The target is the large ribosomal subunit protein bL25 from Pseudomonadota, or possibly one domain of it.

Target sequence: MSYELIAAKRVDLGTGASRRLRRAGKLPAVVYGAGKDAVSLELDHNTLYHAVKHADFHTSVLELVIDGQKEQVKVAAFQMHPYKQQVLHIDFARV

Starting nanobody, numbered sequentially along its chain: EVQLVESGGGVVQPGGSLRLSCVASRIILSMSVTAWYRQTPGNQRDWLATIATFGALDYADSVKGRFTVSRDNAKNTVYLQMNSLRPEDTALYYCRDHRYDYWGQGTLVTVSS

Here is the predicted structure of the unmutated complex.
Amino acid sequence: MSYELIAAKRVDLGTGASRRLRRAGKLPAVVYGAGKDAVSLELDHNTLYHAVKHADFHTSVLELVIDGQKEQVKVAAFQMHPYKQQVLHIDFARV
Amino acid sequence: EVQLVESGGGVVQPGGSLRLSCVASRIILSMSVTAWYRQTPGNQRDWLATIATFGALDYADSVKGRFTVSRDNAKNTVYLQMNSLRPEDTALYYCRDHRYDYWGQGTLVTVSS
């Protein structure tokens, strides 16, 4: 399968930003690697939650669209809530 | 609340070395993505290095080979070892946590003869 994920750079900072993000239906993410700056992101939670259920999502090169700019990435790490159907955060590594 | 505190800055001669520390409270750095930046007056912050959740390291070309990032999980501290320092490395150095989007207040490094 081919995966495209829409992300935006995060601008909300400080204490409580992650909680506000989750109440808006978003989840925190980060992209790093390939000798470039680490960038803090937000993505739609439900879109990502359904994508992570597919085994090939975790092994595929993904198209990450950040404010209209495409990057090729792979999943580097993610954390699920231990008993809620919730992705807590996800890391992407640039390929 | 989350706090990042940089330390270890100071005045050093060209060719010298310094080790900077970034100590965190209320978050665990081994479960986060931490990056080092520096800023000179009138310029934007420059990315230097990243240590990722599982310890993967990445460096800007300008410091590769001279700077090394490490993490001491027992002390909840990320380090920046700076070797072969040059006058152009003079800057205010910051650490940043990308999980909670928090910056430290910075530590000043001056490389001058």

The structures and binding effects that follow are a prediction model's best guesses, and none has been measured.

Round 1 combines D58L in CDR2 with D101Y in CDR3, and computed binding falls steeply. In the starting design, binder D58 hydrogen-bonds to the backbone of target A34 and G35, while D101 forms a salt bridge with target R10 and a hydrogen bond to target S40. Leucine cannot make side-chain hydrogen bonds, and tyrosine carries no charge. The variant has no reliable modelled pose, however, so neither mutation can be singled out. The starting design remains the incumbent.

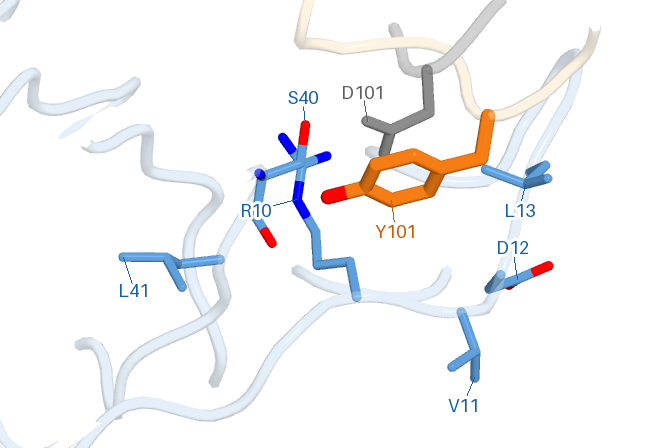
D101Y, overlaid on the earlier design's pose, near target R10, L13 and S40, with the old side chain gray, the new one orange and target residues blue. Each close-up shows one of several predicted models, with close polar atoms joined by dashes; some don't hold up in repeat predictions, and the text doesn't count them.

Round 2 tests Y100D in CDR3, which leaves computed binding about level. The tyrosine only grazes target S18, whereas the aspartate hydrogen-bonds to it. Nearby, target R10 gains a bond to the backbone of binder R99 but loses those to the H98 backbone and the D101 carboxylate. The changes may simply cancel, and the mutation is not kept.

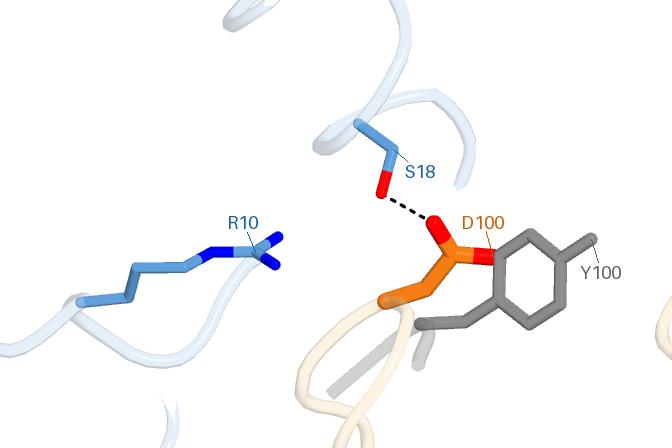
Y100D with target R10 and S18.

In round 3, Y59N in CDR2 and D101F together make no appreciable predicted difference. Either residue at 59 merely brushes target G35. F101 gives up the aspartate's polar bonds and rests against target L13 and S40, while binder Y102 gains contact with target G14. The salt bridge to target R10 therefore seems replaceable, at least when nonpolar contact takes its place. The incumbent stays.

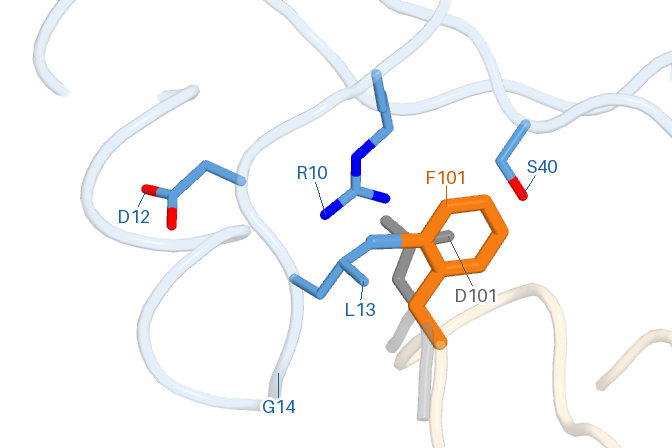
D101F with target R10, L13 and S40.

Round 4 pairs A52G in CDR2 with R99Y in CDR3, for a predicted gain. R99 lies against target H89, hydrogen-bonds to it and forms a salt bridge with target D91. Y99 spreads across target P28, A29, V30 and H89, bonds to target D91 and the I90 backbone, and uses its own backbone to reach target R10 and S18.

Glycine at 52 loosens that position's contact with target Y32, but binder T50 now meets the ring, and the backbones of binder M31 and T53 bond to target H89 and D91, respectively. Removing a methyl may let the loops settle closer, though its effect cannot be separated from the tyrosine's. This variant becomes the incumbent.

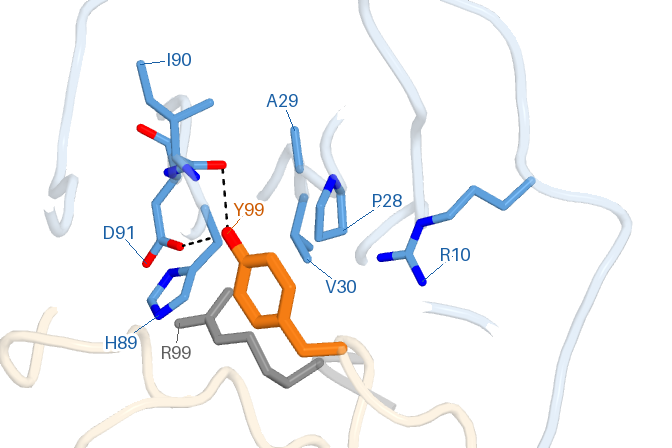
R99Y with target P28, V30, H89 and D91.

Round 5 returns to Y100D, and computed binding goes down. Where the tyrosine skims target G14, the aspartate makes a backbone-to-backbone bond with it and also bonds to target S18. As before, binder H98 and D101 lose their bonds to target R10, and this time the M31 bond to target H89 goes too. A mutation that is neutral in one setting can evidently be costly in another, perhaps because there is more to disturb. It is set aside.

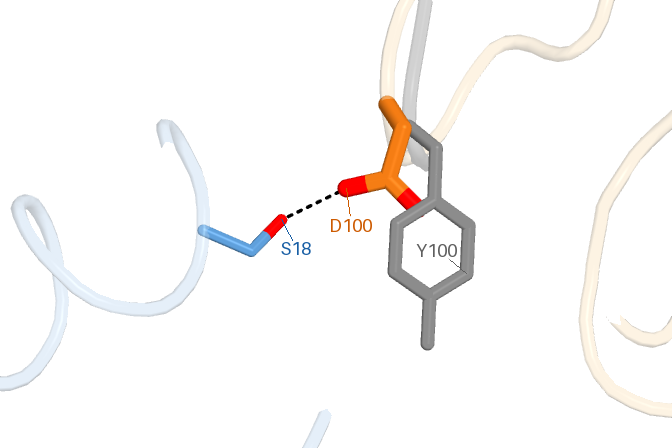
Y100D with target S18.

Round 6 introduces F54D in CDR2 and Y99M, a pair computed to be strongly unfavorable. F54 lies against target A77, and the aspartate trades this nonpolar contact for a hydrogen bond to target Y32. M99 keeps the backbone bonds and the contact with target H89, but lacks the tyrosine's other contacts. The binder M31 bond is also lost. Replacing a packed ring with a charge that is costly to strip of water is a plausible cause, although the methionine may contribute. Neither mutation is kept.

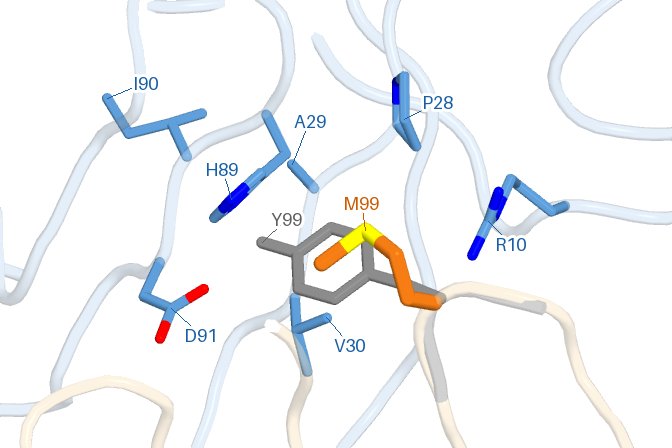
Y99M with target P28, V30, H89 and D91.

With T53F in CDR2 and Y99N, round 7 brings a large predicted loss. In the incumbent, binder T53 holds target D91 through both backbone and side chain. Phenylalanine removes the hydroxyl and adds bulk beside that carboxylate, while asparagine removes the ring at 99. No dependable pose emerges to show which matters more, and the incumbent stands.

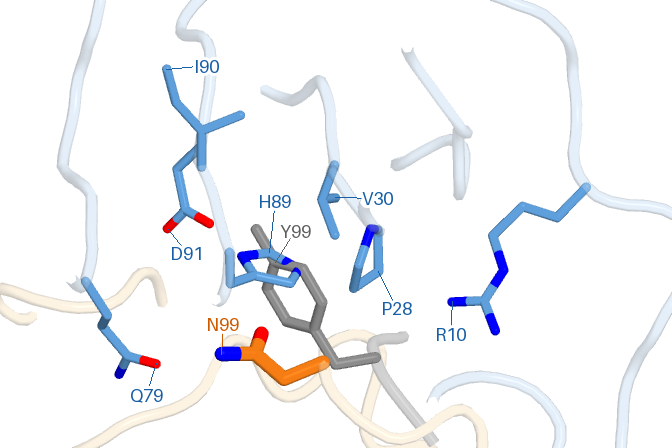
Y99N with target P28, V30, H89 and D91.

Round 8 makes H98V and D101G, both in CDR3, and computed binding goes up. Valine keeps the histidine's contacts with target V30 and A38 and its backbone bond to target S40. It packs against that serine in place of a side-chain hydrogen bond, and the backbone bond to target R10 disappears. G101 abandons the salt bridge and only grazes target L13. Elsewhere, binder Y99 gains a bond to target H89, and Y102 loses one to target T15.

The gain thus comes despite lost polar contacts. Valine may suit the small nonpolar side chains opposite it, and glycine may ease the loop's turn, but the credit belongs to the pair. Both pass into the new incumbent.

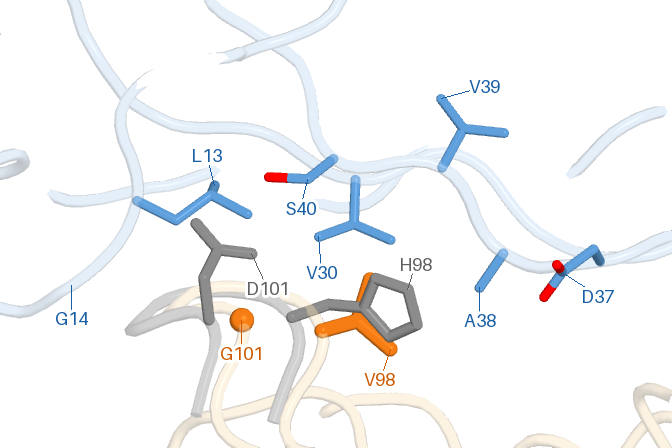
H98V and D101G with target L13, V30, A38 and S40.

Round 9 tries L57T in CDR2, with essentially no change in computed binding. Neither side chain makes lasting contact with the target, so a neutral result is unsurprising. Leucine is retained.

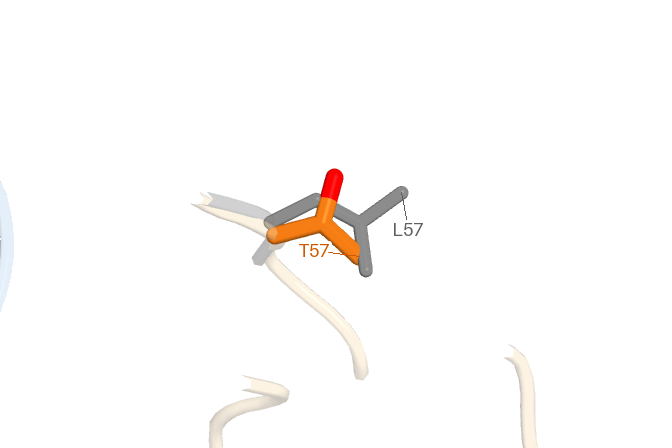
L57T, with no target residue near enough to be drawn.

In round 10, Y99T is computed to be favorable. Threonine keeps the backbone bond to target R10 and the packing against target H89, yet gives up the tyrosine's side-chain hydrogen bonds and its spread over target P28, A29 and V30. The only new contact is between binder T53 and target H89. The contacts alone do not explain the gain, though a compact, branched residue may leave its neighbor more room. The ring at 99 is clearly dispensable in the model, and the T99 variant takes over as incumbent.

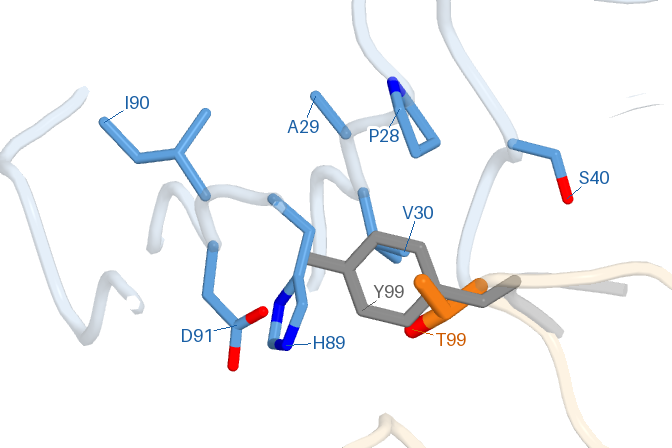
Y99T with target P28, V30, H89 and D91.

Round 11, V98F, gives a predicted loss. Phenylalanine still touches target V30 and A38, but loses both the packing and the backbone bond at target S40. Binder Y100 gains contact with target G14 and T15, while M31 and T99 let go of target H89. The pattern suggests that the large ring shifts CDR3 out of position, so being nonpolar is not enough here. Valine stays.

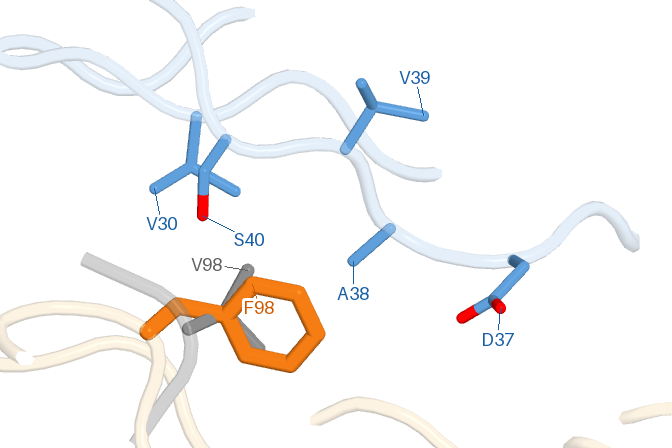
V98F with target V30, A38 and S40.

Round 12 combines D58F with Y100I, and computed binding drops sharply. F58 lies against target Y32 and G33 but cannot reproduce the aspartate's bonds to the backbone of target A34 and G35. I100 keeps the backbone bond to target G14 and packs there, losing the tyrosine's contact with target S18. Leaving the target loop's backbone without its partner is a likely cost, though the two mutations are not separated. Both are discarded.

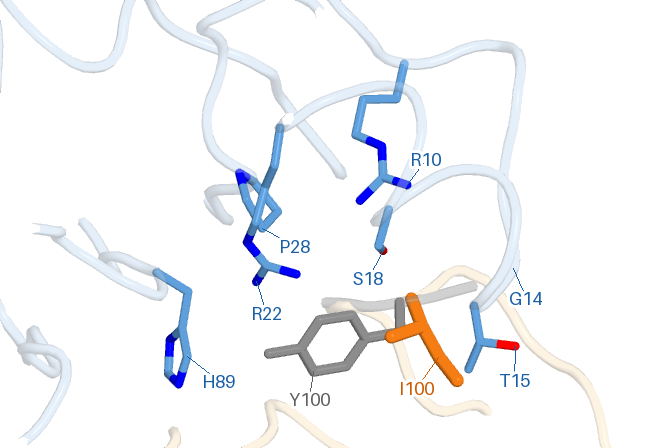
Y100I with target G14, T15 and S18.

Round 13 shortens a CDR1 side chain with V33A, which is computed to be unfavorable. Alanine touches the same target residues, V30 and Y32, and binder D58 even adds a bond to the backbone of target G33. Presumably the smaller side chain fills the space against this nonpolar patch less completely. The incumbent keeps V33.

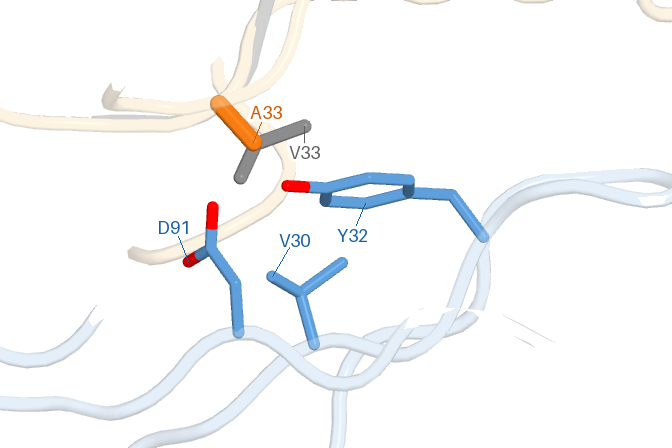
V33A with target V30 and Y32.

In round 14, V33S and Y100D produce a large predicted loss. Serine offers a small polar group to target V30 and Y32, where valine offers hydrocarbon, and aspartate removes the ring that rests on target S18. The model finds no trustworthy pose, so the new contacts are unknown. The result agrees with the earlier losses from V33A and from Y100D in round 5, and the incumbent is unchanged.

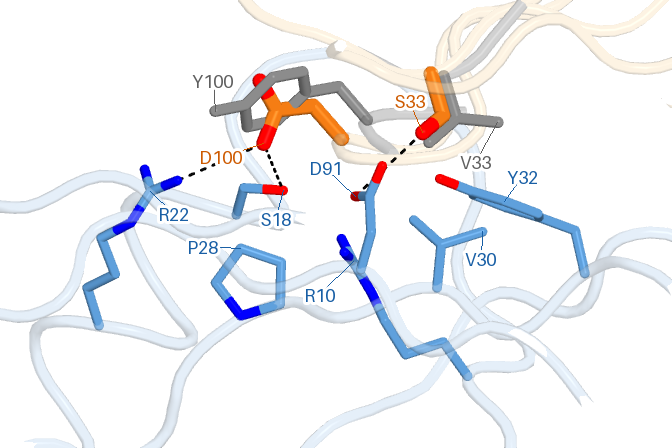
Y100D and V33S with target S18, V30 and Y32.

Round 15 makes T50R and D58E in CDR2, a combination computed to be very unfavorable. Arginine touches target Y32 as threonine does, glutamate bonds to the backbone of target G33 as well as A34 and G35, and binder T99 gains contact with target V30. These contacts do not account for the loss. Longer charged side chains may be hard to accommodate here, and neither is adopted.

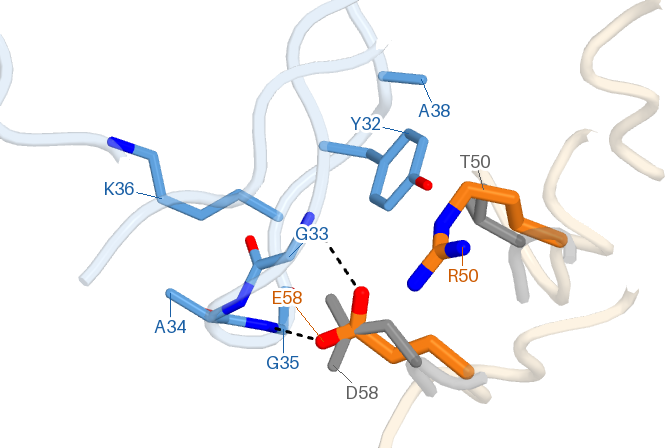
D58E and T50R with target Y32, G33, A34 and G35.

Round 16 restores the starting residue with T99R, and computed binding goes down. Arginine regains its hydrogen bond to target H89 and its salt bridge with target D91. However, binder M31 and T53 lose contact with target H89, and the T53 backbone loses its bond to target D91. The long side chain appears to compete with CDR1 and CDR2 for the same target residues, at a cost the salt bridge does not repay. T99 remains.

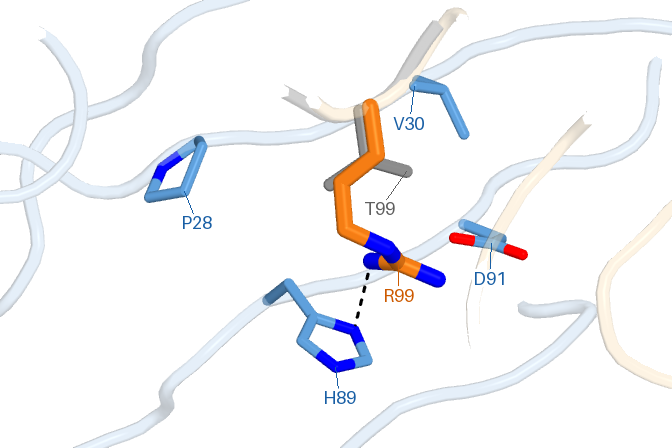
T99R with target H89 and D91.

For T50V in round 17, the prediction is a draw. Valine has nearly the shape of threonine and sits against target Y32 in its place, which suggests that the hydroxyl adds little. The incumbent is kept.

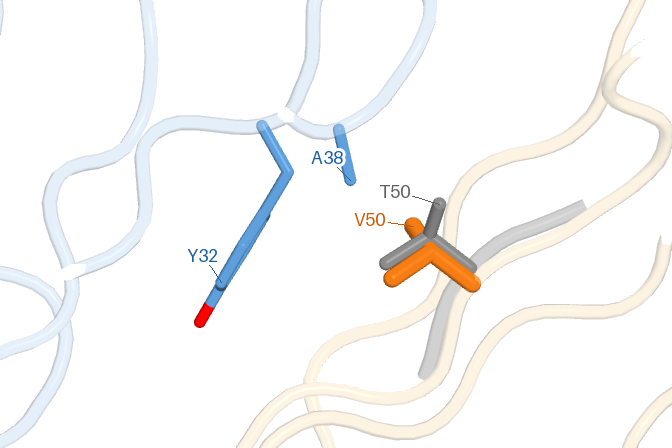
T50V with target Y32 and A38.

Round 18 pairs T53S with Y102D in CDR3, and the result is a predicted loss. Serine preserves the bonds to target D91 but, lacking threonine's methyl, no longer packs against target H89. Y102 covers target G14 and T15 and bonds to the T15 backbone, whereas aspartate makes no steady contact. Binder E1 picks up contacts with target T15 and G16, apparently without making up the difference. Either mutation could be responsible, and both are dropped.

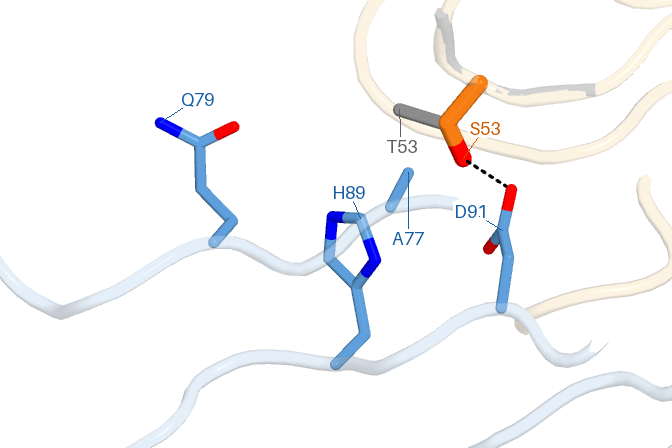
T53S with target H89 and D91.

In round 19, D58N lowers computed binding. Asparagine still rests on target G33 and bonds to the backbone of target G35, but the bond to target A34 is gone. Because size hardly changes, the likely cause is chemical: a carboxylate accepts hydrogen bonds through both oxygens and suits a run of backbone NH groups better than a neutral amide does. D58 is retained.

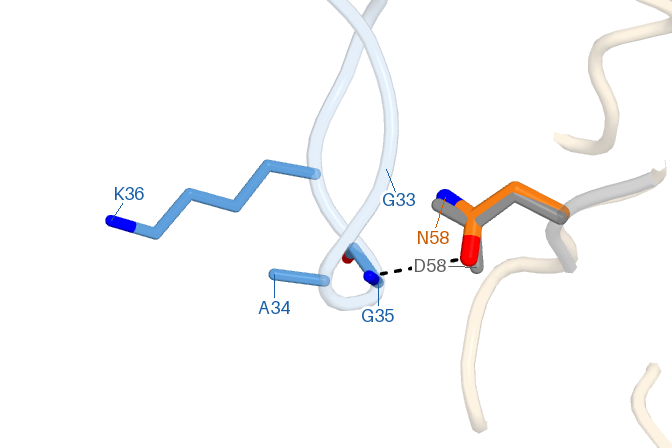
D58N with target G33, A34 and G35.

The best design overall is the incumbent from round 10, carrying A52G, H98V, R99T and D101G. Its modelled interface is confident, and its predicted binding is far better than that of the starting nanobody.

Final sequence: EVQLVESGGGVVQPGGSLRLSCVASRIILSMSVTAWYRQTPGNQRDWLATIGTFGALDYADSVKGRFTVSRDNAKNTVYLQMNSLRPEDTALYYCRDVTYGYWGQGTLVTVSS

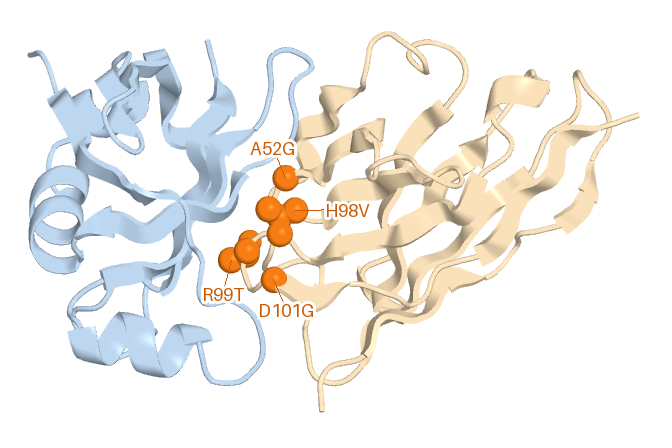
The final complex, with the target pale blue, the binder pale orange and side chains that differ from the start shown as orange spheres.

Against bL25, the predictions favor compact side chains facing the target's strands. Valine at binder 33 covers target V30 and Y32 better than alanine, and valine at 98 fits target V30, A38 and S40 better than phenylalanine. Threonine at 99 is preferred to tyrosine or arginine beside target H89, and threonine or valine serves at 50. Glycines at 52 and 101 belong to favorable pairs, but their separate value is unknown.

The favored polar contacts are short and closely placed: aspartate at binder 58 for the backbone of target A34 and G35, and threonine at 53 for target D91. Binder F54 rests on target A77, and Y100 and Y102 cover target G14, T15 and S18, although the evidence for T53, F54 and Y102 comes only from paired mutations. Framework Y37 and W47 meet the target loop from G35 to D37 throughout the start and end points of the design, but are untested.

The predictions argue against shrinking binder 33, adding bulk at 98, neutralizing 58 or placing aspartate at 100 in the improved interface. They also give little reason to chase salt bridges, since the best design does without the original ones to target R10 and D91.